The target is a Bacteroidota glycine cleavage system H protein, the small lipoyl-carrying component of the machinery that breaks down glycine. Its binding site combines strands, a piece of helix and loops. Hydrophobic side chains such as Val33, Ile56 and Val59 lie among the acidic Asp31, Asp36 and Glu54, and Lys57 adds a positive charge.

Target sequence: MKYSKEHTWVTIEGDTATVGISHFAQQQLGDIVYVDVESVGTTLAQDAIFGTIEAIKTVSDLFMPIAGEVVAFNEELLQHPEKVNKHPYTEGWIIKIKPTQPQEYDLLLSEEEYNELYAQV

The binder is an antibody Fv, with this starting sequence: VH: QVQLVQSGAEVKKPGASVKVSCKASGYTFTDNLIHWVRQAPGQGLEWVGWIYPKSGNTFYAQKFRGRVTMTRDTSISTAYMELSRLRSDDTAVYYCARTGGSGFLDDGGLDPWGRGTLVTVSS VL: QAVLTQPPSVSGAPGQRVTISCTGSSSNIGAGDDVHWYQQLPGTAPKLLIYEDNKRPSGVPDRFSGSKSGTSASLAITGLQAEDEADYYCQSFDSSLKADVFGGGTQLTVL

Binder residues are marked HC for the heavy chain or LC for the light chain, and unmarked residues belong to the target. Numbering runs sequentially along each chain. Every structure, gain, loss and neutral effect here is a computational estimate, not a measurement. Each step mutates the template, meaning the best design so far.

We begin in CDR-L3 with LC Phe93 to Tyr. The phenylalanine rests against Ile56 and Lys57. If the binder takes on this mutation, its engagement with the target is predicted to suffer, so the template stays. Tyrosine keeps only the Lys57 contact, and the salt bridge from LC Lys98 to Asp31 disappears. The added hydroxyl may be hard to accommodate.

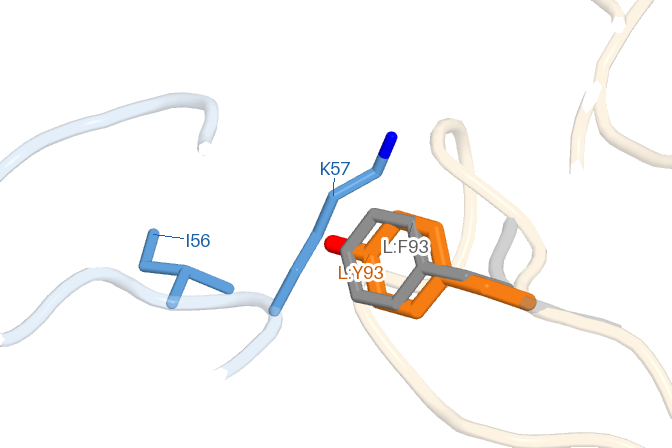
LC Phe93 to Tyr, with the old side chain in gray, the new one in orange, and target Ile56 and Lys57 in blue. Only one of the repeated predictions is pictured each time, with dashes for its possible hydrogen bonds; the description keeps to bonds found in a majority of the models.

Next is HC Tyr52 to His, in CDR-H2, where the tyrosine lies against Glu54 and Val59. The sequence containing histidine is modelled to bind more loosely and is set aside. Histidine keeps both neighbors and even hydrogen-bonds to Glu54, but HC Phe59 leaves Val33. The new bond apparently does not make up for poorer packing.

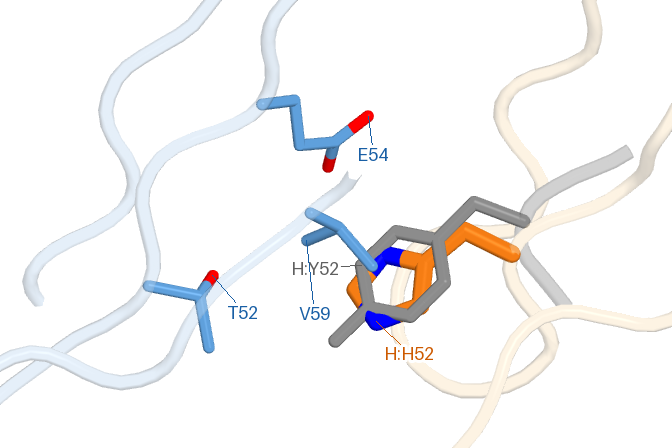
HC Tyr52 to His, beside target Thr52, Glu54 and Val59.

LC Phe93 to Gln replaces the ring on Ile56 and Lys57 with a flexible amide. Benchmarked against the template, this variant ranks higher for predicted binding and becomes the new template. Glutamine touches Ile56 and hydrogen-bonds to Asp31, which loses its salt bridge with LC Lys98. Further off, HC Trp50 gains Val33 and Tyr34, and HC Tyr52 gains Thr52. The benefit may come from a resettling of the whole interface.

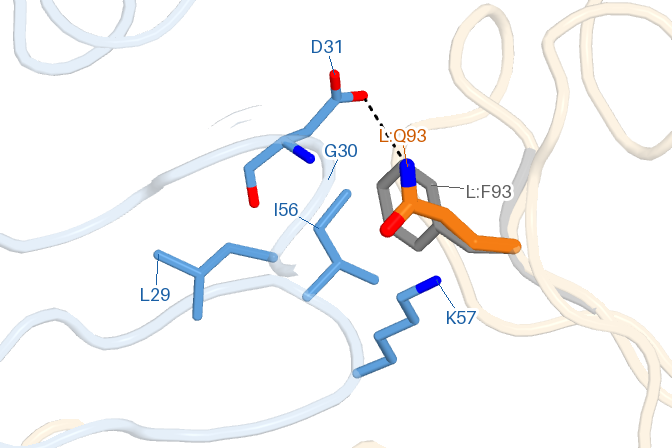
LC Phe93 to Gln, with target Leu29, Asp31, Ile56 and Lys57.

Now take LC Gln93 to Trp, exchanging the amide at Asp31 and Ile56 for an indole. Predicted affinity after this mutation is reduced, and glutamine stays. Tryptophan sits on Ile56 and Lys57 much as phenylalanine does, and those newly gained contacts of HC Trp50 and HC Tyr52 vanish. An aromatic ring here seems to prevent the more favorable seating.

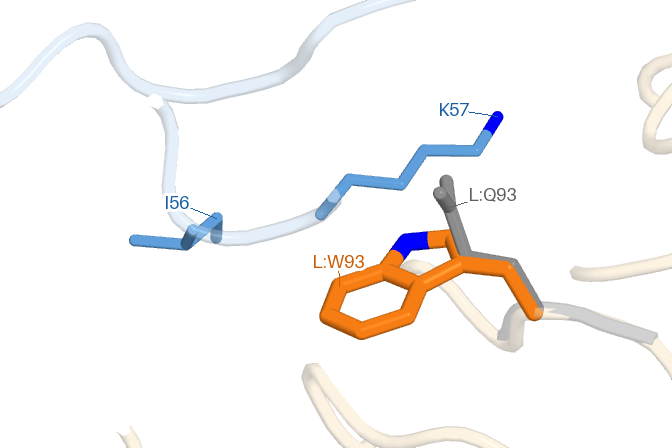
LC Gln93 to Trp, next to target Ile56 and Lys57.

In CDR-H2, HC Phe59 to Arg changes a residue that covers Val33 and Ile56. The variant's computed affinity falls sharply, and it is discarded. No reliable bound arrangement emerges, so we can only infer that a charged, flexible chain is a poor partner for this hydrophobic patch.

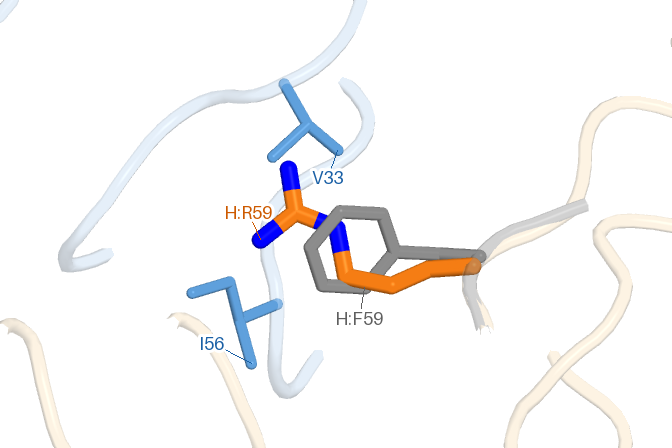
HC Phe59 to Arg, with target Val33 and Ile56.

The next step is HC Asn57 to Tyr. In the template, this CDR-H2 asparagine nestles against Tyr34 and Glu54 and hydrogen-bonds to Asp36 and Glu54. Think of the mutation as a major downgrade to predicted binding. The antibody cannot be placed with confidence, plausibly because a bulky ring cannot reproduce the amide's short-range bonds. The template is unchanged.

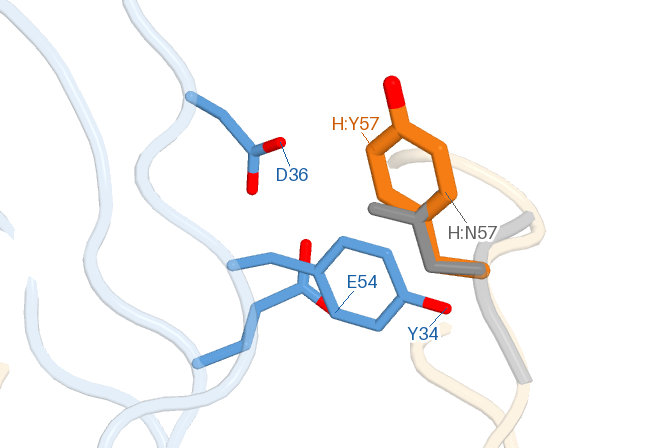
HC Asn57 to Tyr, among target Tyr34, Asp36 and Glu54.

HC Asn57 to Arg puts a positive charge where the amide meets those two acids. With this mutation, engagement is expected to be severely impaired, so it is not kept. Arginine does form a salt bridge with Glu54, but the Asp36 bond goes, and Tyr34 loses both its contact with HC Trp50 and its hydrogen bond to the HC Thr58 backbone. The longer chain probably disturbs the loop's fit.

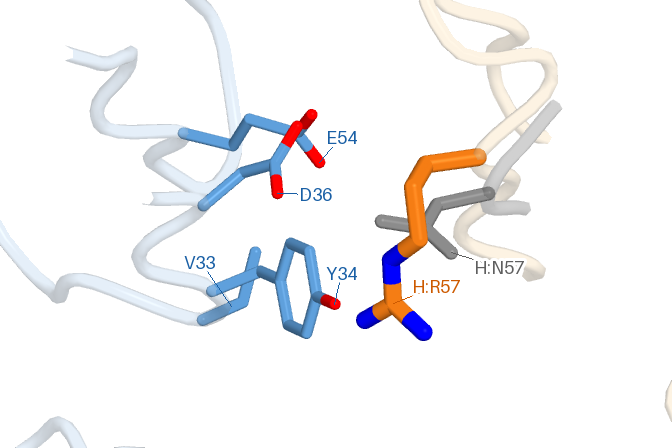
HC Asn57 to Arg, with target Val33, Tyr34, Asp36 and Glu54.

In CDR-L1, LC Asp34 to Glu lengthens an acid that forms a salt bridge with Lys57. The sequence containing glutamate is predicted to bind about as tightly, and the template stands. Glutamate only grazes Lys57. Meanwhile Asp31 trades its hydrogen bonds with LC Gln93 and LC Ser95 for a salt bridge with LC Lys98, so gains and losses may cancel.

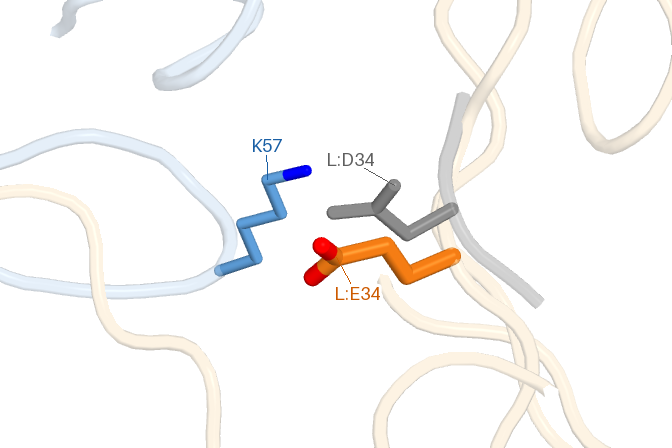
LC Asp34 to Glu, near target Lys57.

Consider HC Asn57 to Lys, a slimmer cation than arginine, in place of the amide contacting Tyr34, Asp36 and Glu54. Compared with the template, it ranks far lower for predicted binding and is dropped. There is no trustworthy complex to inspect, but complementary charge appears to be no substitute for the asparagine's size and geometry.

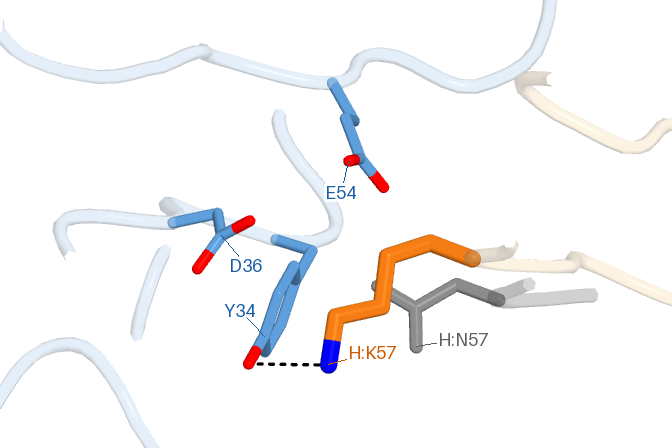
HC Asn57 to Lys, alongside target Tyr34, Asp36 and Glu54.

Nearby, HC Ser55 to Lys replaces a small residue that hydrogen-bonds to Glu54. Modelled affinity after the mutation is greatly reduced, and serine remains. The binding geometry is again uncertain. This part of CDR-H2 may approach the target too closely to admit a long side chain.

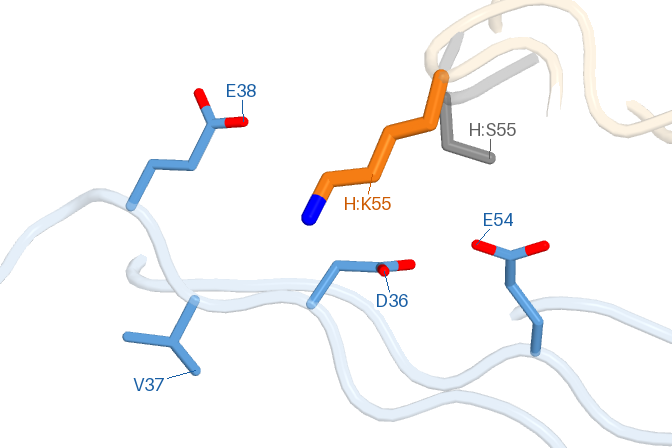
HC Ser55 to Lys, with target Asp36, Val37, Glu38 and Glu54.

HC Tyr52 to Leu puts an aliphatic group in place of the ring that now touches Thr52, Glu54 and Val59. The variant's predicted affinity drops steeply, so tyrosine stays. Leucine still reaches Glu54 and Val59 but misses Thr52. That alone hardly explains so large an effect, though together with the histidine result it suggests that tyrosine's full shape matters.

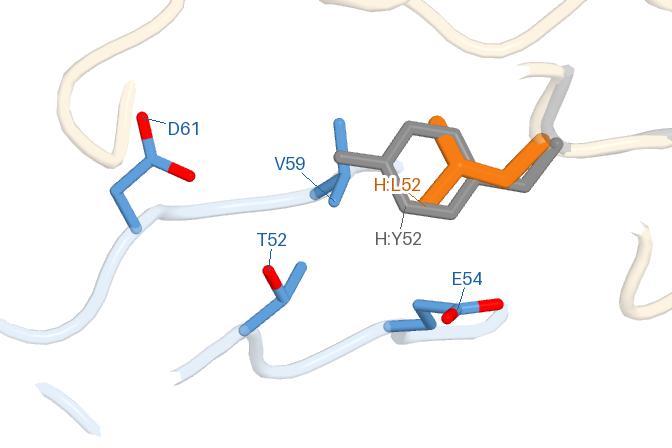
HC Tyr52 to Leu, beside target Thr52, Glu54, Val59 and Asp61.

Turn to CDR-H3 and HC Leu105 to Gln. Leucine lies against His7 and the helical residues Ala25, Gln28 and Leu29. Think of this mutation as neutral for predicted binding; it is not carried forward. Glutamine finds no lasting partner, but HC Gly103 gains a backbone hydrogen bond with Val59, and HC Phe104 picks up Ile21 and Ala25. The loop seems able to compensate by rearranging.

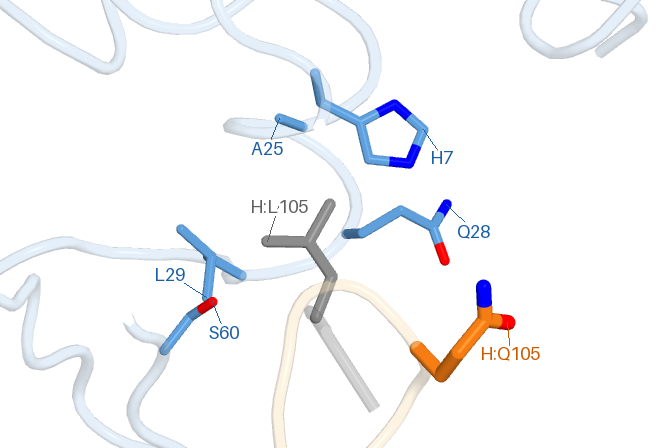
HC Leu105 to Gln, with target His7, Ala25, Gln28, Leu29 and Ser60.

HC Phe59 to Trp enlarges the ring over Val33 and Ile56. If the binder adopts it, engagement is predicted to be enhanced, and this variant becomes the template. Tryptophan touches Val33 but not Ile56, and HC Tyr52 loses Thr52, so the contacts offer no clear explanation. Perhaps the broader ring covers Val33 better.

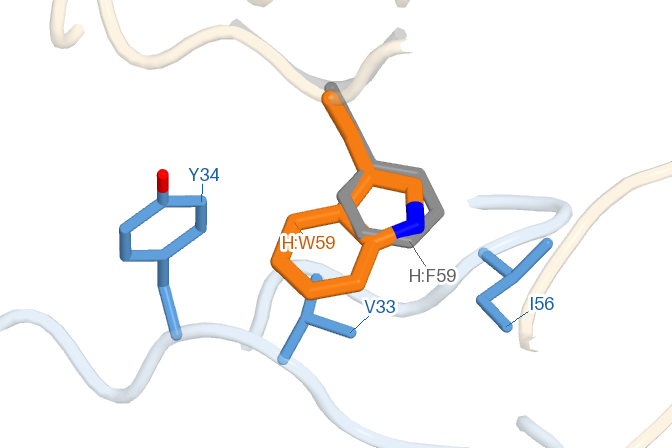
HC Phe59 to Trp, near target Val33, Tyr34 and Ile56.

Back in CDR-L3, LC Asp100 to His alters an acid that only brushes Ile56 and Lys57. The sequence containing histidine is computed to bind more tightly and takes over as the template. Histidine settles against both residues and hydrogen-bonds to the Ile56 backbone. This closer fit probably outweighs the loss of the HC Asp107 salt bridge with Lys57 and the LC Gln93 hydrogen bond to Asp31.

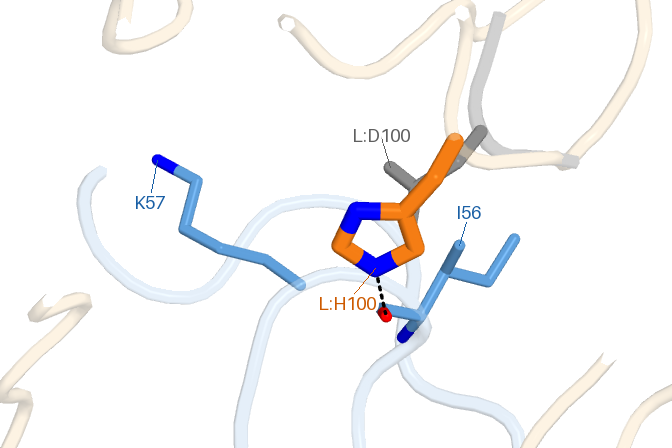
LC Asp100 to His, beside target Ile56 and Lys57.

HC Asn57 to Asp keeps the size of the amide bonded to Asp36 and Glu54 while making it an acid. Against the template, the variant ranks lower for predicted binding and is not adopted. Aspartate still rests on Tyr34 and Glu54, but the hydrogen bonds are gone, and its negative charge close to both target acids is likely repulsive.

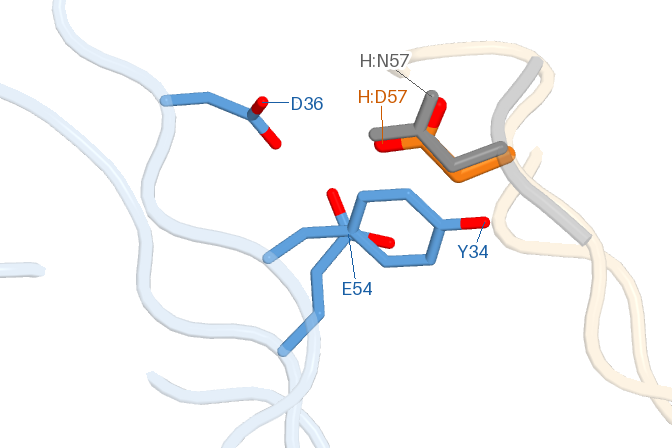
HC Asn57 to Asp, among target Tyr34, Asp36 and Glu54.

The best design overall therefore carries LC Phe93 to Gln, HC Phe59 to Trp and LC Asp100 to His. Its predicted binding is far better than that of the starting design, and its interface is modelled with confidence.

Final sequence: VH: QVQLVQSGAEVKKPGASVKVSCKASGYTFTDNLIHWVRQAPGQGLEWVGWIYPKSGNTWYAQKFRGRVTMTRDTSISTAYMELSRLRSDDTAVYYCARTGGSGFLDDGGLDPWGRGTLVTVSS VL: QAVLTQPPSVSGAPGQRVTISCTGSSSNIGAGDDVHWYQQLPGTAPKLLIYEDNKRPSGVPDRFSGSKSGTSASLAITGLQAEDEADYYCQSQDSSLKAHVFGGGTQLTVL

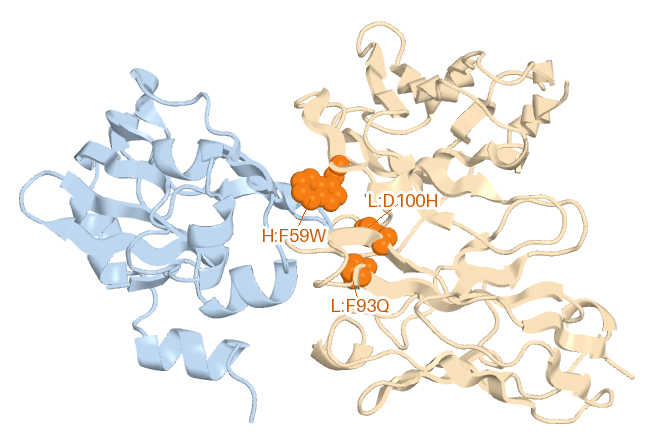
The final complex, with the target in pale blue, the binder in pale orange, and the side chains that differ from the start as orange spheres.

What does this target want from a binder? The predictions favor a closely fitted CDR-H2. Aromatic residues supply the packing: HC Trp50 on Val33 and Tyr34, HC Tyr52 on Thr52, Glu54 and Val59, and HC Trp59 on Val33 and, in the final complex, Ile56. Small, neutral hydrogen-bonding residues meet the acids, with HC Ser55 at Glu54 and HC Asn57 at both Asp36 and Glu54.

Around Ile56 and Lys57, the predictions favor glutamine at LC 93 and a histidine at LC 100 that reaches the target backbone. LC Asp34 and LC Lys98 add salt bridges to Lys57 and Asp31, respectively. In CDR-H3, HC Phe104 covers the patch around His7 and Phe63, while HC Leu105 meets the helix. Glutamate at LC 34 and glutamine at HC 105 are tolerated without benefit.

The predictions argue against aromatic rings at LC 93, histidine or leucine at HC 52, arginine at HC 59, lysine at HC 55, and bulk or either charge at HC 57. Acidic as this surface is, every positive residue tried in CDR-H2 is predicted to weaken binding greatly.